Design review of a minibinder against a Chloroflexota DinB-like protein

The starting design was a 63-residue minibinder that laid its second and third helices against a DinB-like domain-containing protein from Chloroflexota. All structures and binding effects here were model predictions, and experiments might show otherwise.

Starting design: RFLSFEEMLELFGDEGFQYFFRDFYEDFLFLLKVFGEDKEEILDEIFYEDFQEYQQFYEEINK

Target: MESNHRRNHLDKLNYIKHTLTSVHLRILSICDGLSHEQLVWRPSPTANNIAFNIWHISRGEESIANLINSTQKHIWISDGWRERFGHNEETDEYKNACDILNLPMPEHSILIGYMEAAFEKTISIVDQLTNDSLEFAIDQAKPEYTSSIYLAHLTTHKNSHHGQIDYIRGLQSPGWSAKSGIGMIT

The two are predicted to dock like this:
Amino acid sequence: MESNHRRNHLDKLNYIKHTLTSVHLRILSICDGLSHEQLVWRPSPTANNIAFNIWHISRGEESIANLINSTQKHIWISDGWRERFGHNEETDEYKNACDILNLPMPEHSILIGYMEAAFEKTISIVDQLTNDSLEFAIDQAKPEYTSSIYLAHLTTHKNSHHGQIDYIRGLQSPGWSAKSGIGMIT
Amino acid sequence: RFLSFEEMLELFGDEGFQYFFRDFYEDFLFLLKVFGEDKEEILDEIFYEDFQEYQQFYEEINK
Repeated sequence: MESNHRRNHLDKLNYIKHTLTSVHLRILSICDGLSHEQLVWRPSPTANNIAFNIWHISRGEESIANLINSTQKHIWISDGWRERFGHNEETDEYKNACDILNLPMPEHSILIGYMEAAFEKTISIVDQLTNDSLEFAIDQAKPEYTSSIYLAHLTTHKNSHHGQIDYIRGLQSPGWSAKSGIGMIT
Repeated sequence: RFLSFEEMLELFGDEGFQYFFRDFYEDFLFLLKVFGEDKEEILDEIFYEDFQEYQQFYEEINK
């Protein structure tokens, strides 16, 4: 059994960065070359589409990045991504499923562009962490929710949406299979 | 609570779900190895929460 001693904590930062990079690349791969029609297609009238999944994980990733480093502005606004998506301050406040279903979704290059920018922001913040700062509580009310735990959650959250995108791709193109998993047999 | 690999396959035996489960479960085992057993409870909570999100999506499409 691998121990929890201090050398394992030094390895933790590298493993976190590895898993974040791995899930990011898998999502990029399964989204590569998709047409706008594929991105906005819904398997049912109220189901998430691929564009929603890309937008949702990217916004969630930047939110977690800003929890870990609250001194940075959201690039969603400061770099003009919100405007390029056709979103605004009002759409940022949408809470109900009907409004969210009606959010405009931009072309592939804009969707992927923000996803890449949010990932690069996350990696930049991870590169600034130390073994000590990685384990500080972000919120005193939730002392177990350290930067390390939020980054683990980001990995599993992106994996969940990776699975949704894979499922939608399979519905669109019978016989398609993701090549991101080693050992997958179609 | 965390379901076993066999329990998950039995409940949701379609191809798309099995692919998701493999990647998701393998990443969880990797995180558990790196973080250690003293973090198992909070990692289990995170895993279950994100799995339920996928399950809700799957059920919405297949209702």

On helix 2, binder F30, V34 and F35 covered a patch around target K12, Y15 and I16, while binder D23 and D27 formed salt bridges with target R26. Helix 3 followed the target helix running from S148 to L171. Along it, binder I42 met target I149, binder D50 hydrogen-bonded to target H153 and T156, and binder Y54, F57 and I61 lay around target Q164 and Y167. Each mutant was made from, and compared with, the best design so far, called the baseline.

1. Once E37I+I42V was made, the predicted interaction with the target was severely undermined. Binder E37 had no steady partner, whereas I42 had rested against target E144, Y145 and I149. The shorter valine may have loosened that packing, but the mutant could not be placed reliably, and neither mutation was tested alone.

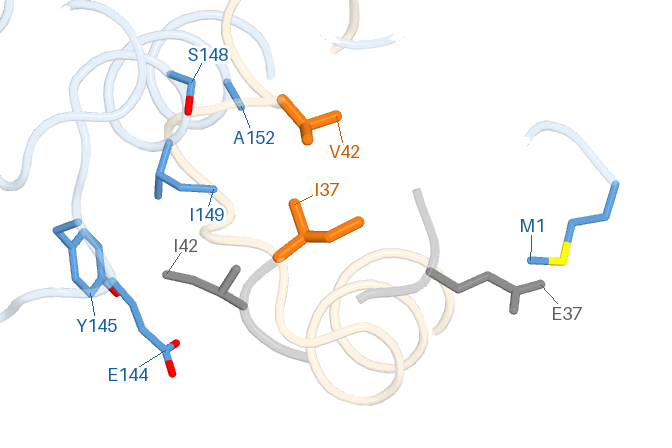
E37I and I42V laid onto the earlier design's pose near target E144, Y145 and I149, with old side chains gray, new ones orange and target residues blue. Only one of the repeated predictions is pictured each time, with dashes for its possible hydrogen bonds; the text goes by what most predictions agree on, which may be fewer bonds.

2. In the presence of Y19M+Y54R, predicted binding appeared greatly diminished, and no dependable binding position emerged. Binder Y19 had only grazed the target, while Y54 had lain over target G163 and Q164. Glycine leaves a flat helix surface that suits a ring, so arginine there was the likelier cause, though this was not isolated.

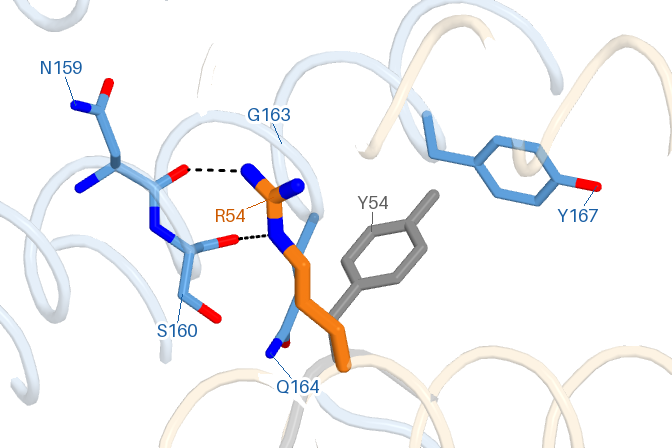
Y54R beside target S160, G163, Q164 and Y167.

3. Against the target, the F24M+L31M mutant was predicted to perform far better than the baseline, and it took over that role. Binder M31 kept the leucine's contact with target A152 and also reached target Y15, as binder F35 now did. Binder M24 stayed on target N159 but left T156, and binder D23 lost its salt bridge. Flexible methionines may have let helix 2 settle more closely, although the credit could not be divided between them.

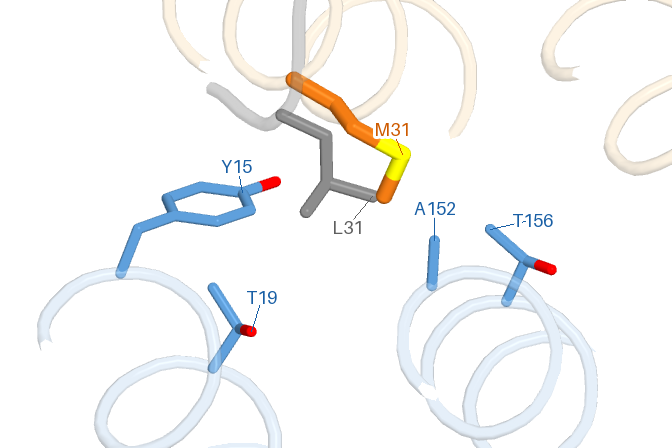
L31M among target Y15, T19, A152 and T156.

4. With D50L on the binder, predicted affinity increased relative to the baseline, and the mutation was carried forward. Leucine gave up the aspartate's hydrogen bonds but remained against target T156 and H157, while binder Y54 shifted from target G163 to S160. Stripping water from a carboxylate is costly, so a nonpolar residue of similar size may have filled this site more cheaply in this design.

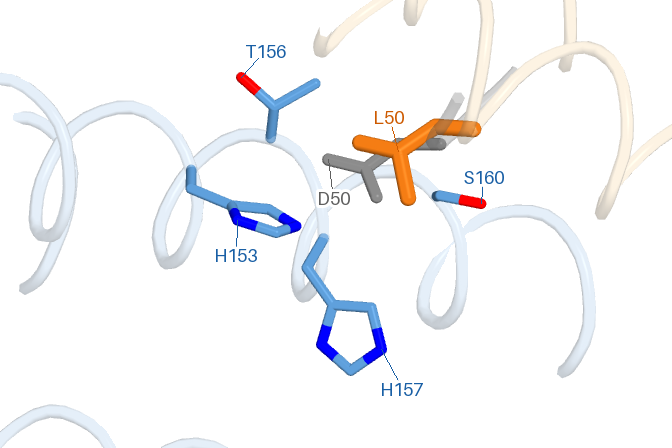
D50L against target H153, T156, H157 and S160.

5. Relative to the baseline, Y19R+K39N+F57L made the modelled interaction neither stronger nor weaker, and it was not kept. Binder R19 gained a hydrogen bond to the backbone of target S177. Binder N39 lacked the lysine's salt bridge to target E135, and binder L57 retained target Q164 but lost I168. These changes may have cancelled, or each may have mattered little.

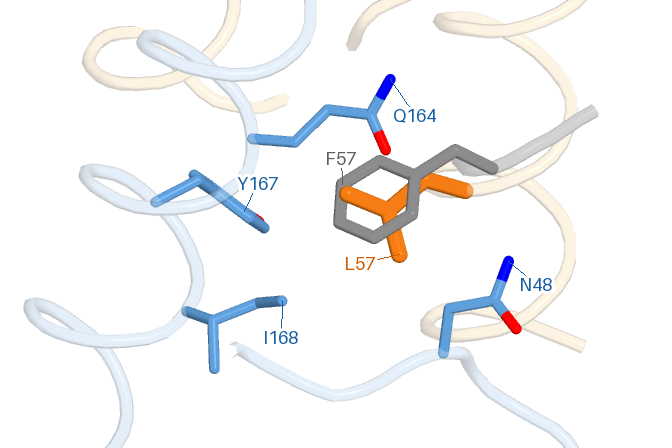
F57L near target N48, Q164, Y167 and I168.

6. Once Y54F was made, the predicted interaction was undermined, so tyrosine stayed. Without its hydroxyl, the ring held on to target Q164 but traded S160 for G163, and binder D27 lost its salt bridge to target R26. The tyrosine had shown no hydrogen bond to the target, so the local contacts did not clearly explain the decline.

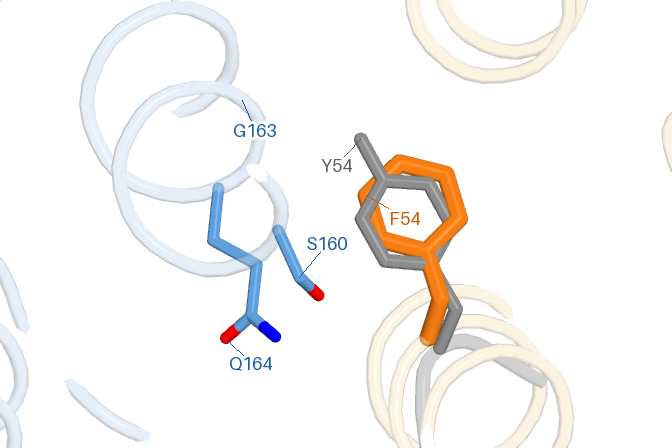
Y54F over target S160, G163 and Q164.

7. In the presence of Y54D, computed binding appeared sharply diminished. Aspartate made new hydrogen bonds to target S160 and Q164, but the ring's packing against Q164 disappeared, and binder D14 and F17 no longer lay against target Y167. Polar bonds from a small, charged side chain apparently could not replace a broad aromatic surface.

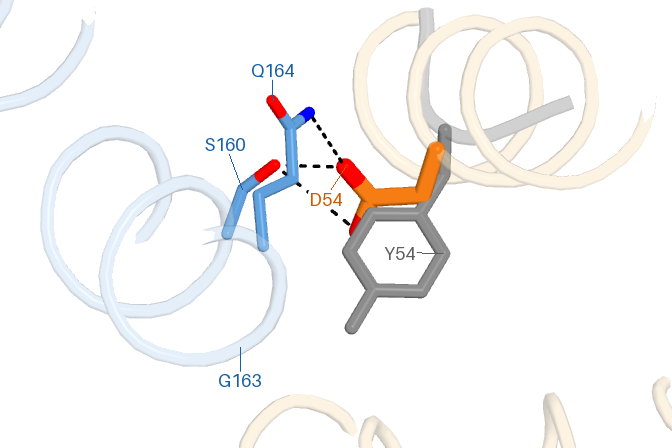
Y54D next to target S160, G163 and Q164.

8. Against the target, the K33E+L50D mutant was predicted to perform far worse than the baseline. Binder position 33 had no lasting contact with either side chain. The restored D50 recovered its hydrogen bonds, while binder D14 and F17 came away from target Y167. The direction agreed with mutant 4, though the charge reversal at position 33 may have added to the loss.

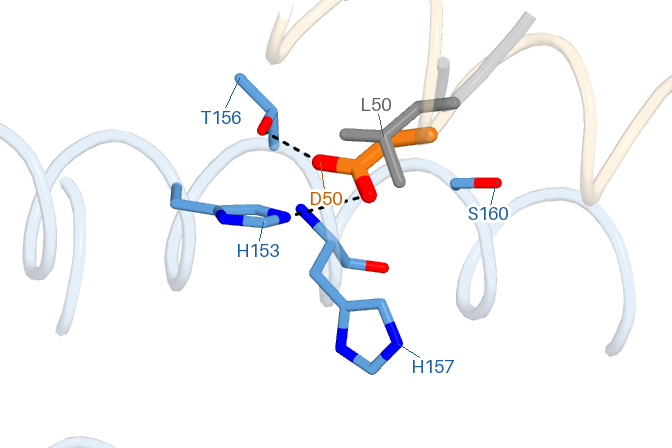
L50D beside target H153, T156, H157 and S160.

9. With F35M+L50F+E53D on the binder, predicted affinity decreased. Binder F35 had spanned target K12, Y15, I16, S148 and A152, of which methionine kept only I16 and S148. Binder F50 reached further than leucine, adding target H153 and S160, and binder position 53 remained marginal. Losing the ring that bridged two target helices was a plausible cause, but it was not tested separately.

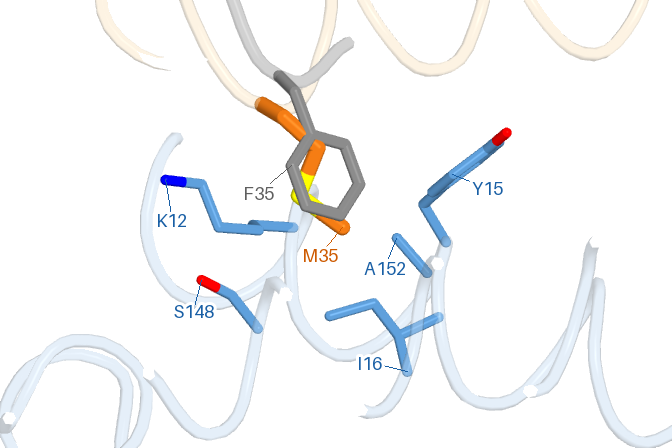
F35M among target K12, Y15, I16, S148 and A152.

10. Relative to the baseline, D27Y made the predicted interaction much weaker. Binder D27 had formed a salt bridge with target R26 and a hydrogen bond with target N159. The mutant's placement was too uncertain to read new contacts, but a bulky ring probably fitted poorly where a short polar group had sat.

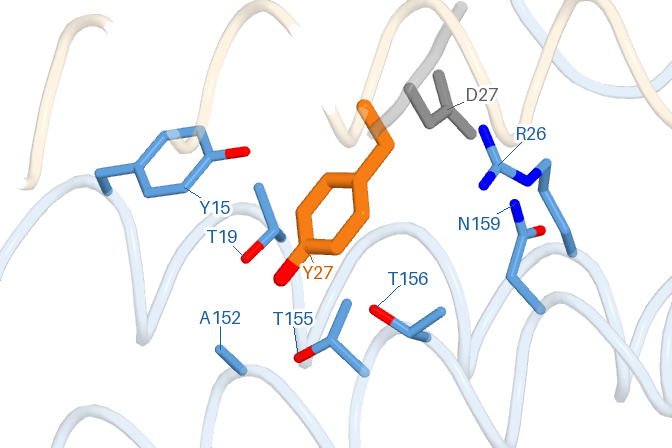
D27Y near target Y15, R26, T156 and N159.

11. Once V34D was made, the modelled interaction was badly undermined, leaving no trustworthy arrangement of the complex. Binder V34 had nestled against target K12 and Y15. A nearby lysine might seem to invite an acid, but its hydrocarbon stem and the tyrosine ring probably offered a surface better suited to valine.

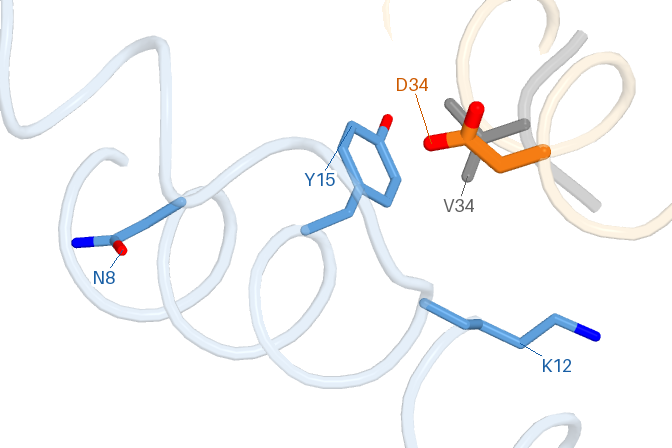
V34D beside target N8, K12 and Y15.

12. In the presence of D27G, predicted binding appeared greatly diminished, and the binder's position became uncertain. Glycine had no side chain to offer target R26 or N159, and it tends to destabilize helices. Together with mutant 10, this suggested that the site tolerated neither a large ring nor an empty space.

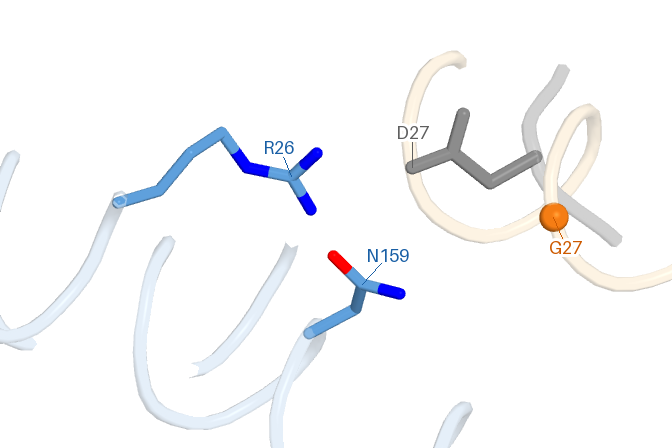
D27G opposite target R26 and N159.

13. Against the target, the Y19V+K39R+I61N mutant performed far worse in prediction, with no reliable fit. Binder Y19 had been peripheral, K39 had paired with target E135, and I61 had leaned on target P43 and Y167. Positions 19 and 39 had accepted other residues in mutant 5, which cast suspicion on the polar replacement of I61 without proving it responsible.

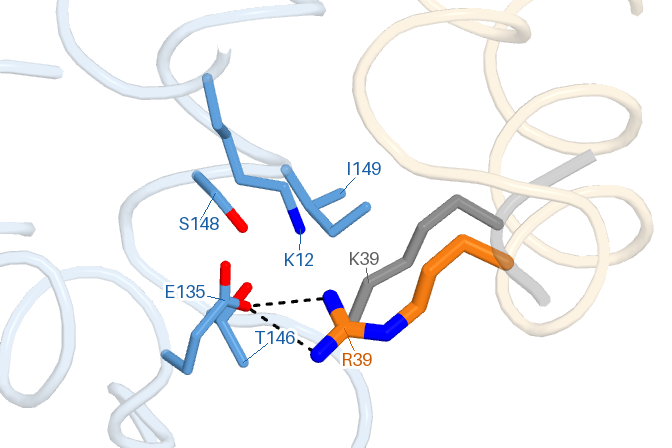
K39R near target K12, E135 and I149.

14. With G16R+F20L+D23E on the binder, predicted affinity increased, and this mutant became the baseline. Where glycine had only brushed target Y167, binder R16 lay against that ring and formed a salt bridge with target D166. Binder L20 kept target D166 and Y167 but released G163. Binder E23 made no steady contact, although D23 had again paired with target R26 in the preceding baseline. Binder D27 and F30 also picked up target M184 and I185, respectively. The arginine offered an attractive explanation, but the gain belonged to all three mutations together.

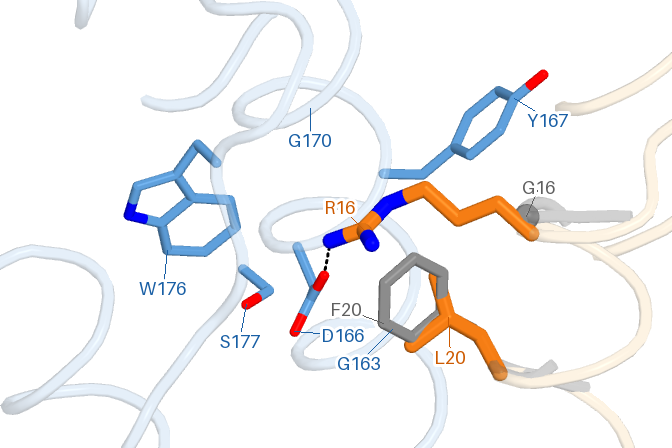
G16R and F20L around target G163, D166 and Y167.

15. Relative to the baseline, L50D+Y54F+N62H made the predicted interaction neither stronger nor weaker, and it was not adopted. Binder D50 hydrogen-bonded to target T156 and the H157 backbone, binder F54 kept all the tyrosine's partners, and binder H62 gained a hydrogen bond to target Y167. Since D50 and F54 had each been unfavorable earlier, either the histidine compensated or those preferences depended on the surrounding sequence.

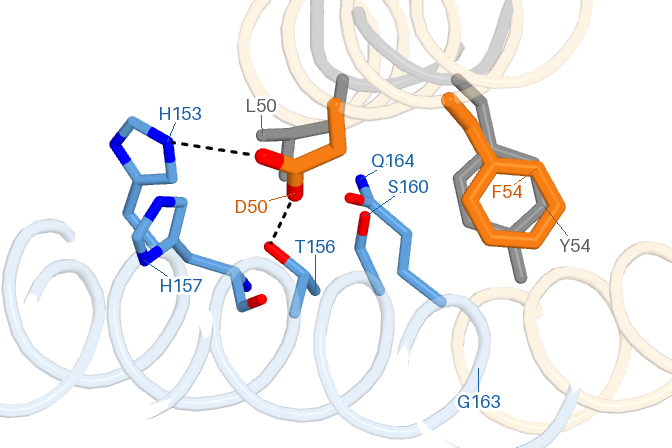
L50D and Y54F along target T156, H157, S160, G163 and Q164.

16. Once D27N+L32K was made, the predicted interaction was preserved, and the baseline stood. Binder N27 lost the bonds to target R26 and N159, but lay against target M184 and I185 and hydrogen-bonded to the I185 backbone. Binder position 32 found no steady partner before or after. A compact polar side chain therefore seemed to matter more at position 27 than a negative charge.

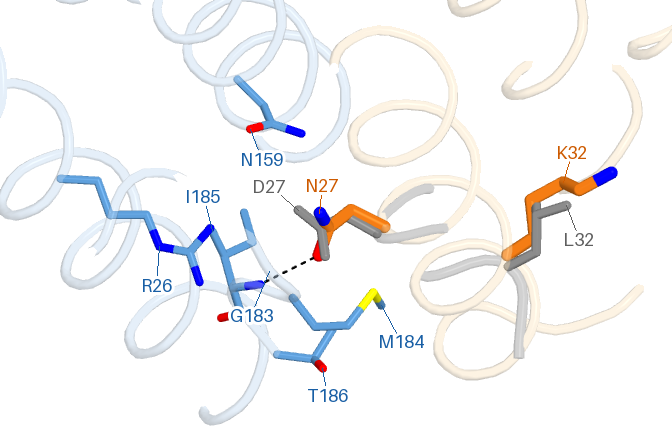
D27N and L32K with target R26, N159, M184 and I185.

The best design overall was mutant 14, which carried G16R+F20L+D23E+F24M+L31M+D50L. It was predicted to bind far better than the starting design, and its interface was modelled with confidence.

Final design: RFLSFEEMLELFGDERFQYLFREMYEDFLFMLKVFGEDKEEILDEIFYELFQEYQQFYEEINK

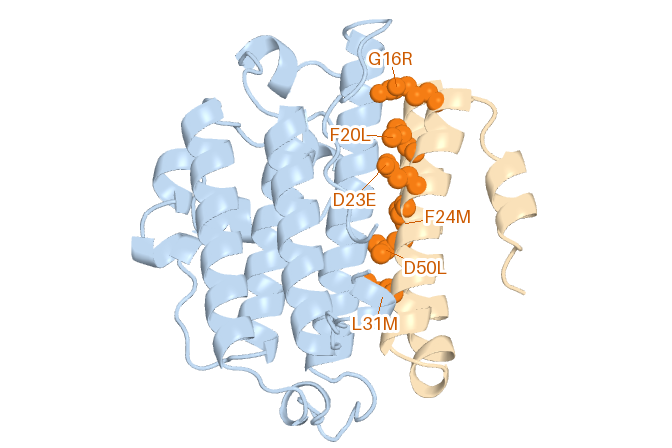
The whole final complex, with the target pale blue, the binder pale orange and side chains that differ from the start as orange spheres.

The predictions favored broad nonpolar coverage of this target. Around target K12, Y15 and A152, that meant aromatic F30 and F35, flexible M31 and compact V34 on the binder, with M24 further along the same helix. Along the target surface from I149 to Y167, it meant aliphatic side chains at binder positions 42, 50 and 61 and a ring at 54. Leucine at 50 and tyrosine at 54 were the safer choices, although aspartate and phenylalanine were tolerated together in one later combination.

Among polar contacts, the predictions favored aspartate or asparagine at binder position 27, and an arginine at 16 facing target D166, introduced together with binder L20 and E23. They argued against an acid at binder position 34, a charged residue at 54, and glycine or a bulky ring at 27. Less certainly, they discouraged removing the F35 ring, shortening I42 or making I61 polar. Extra hydrogen bonds were no dependable sign of better predicted binding, particularly when they replaced nonpolar packing.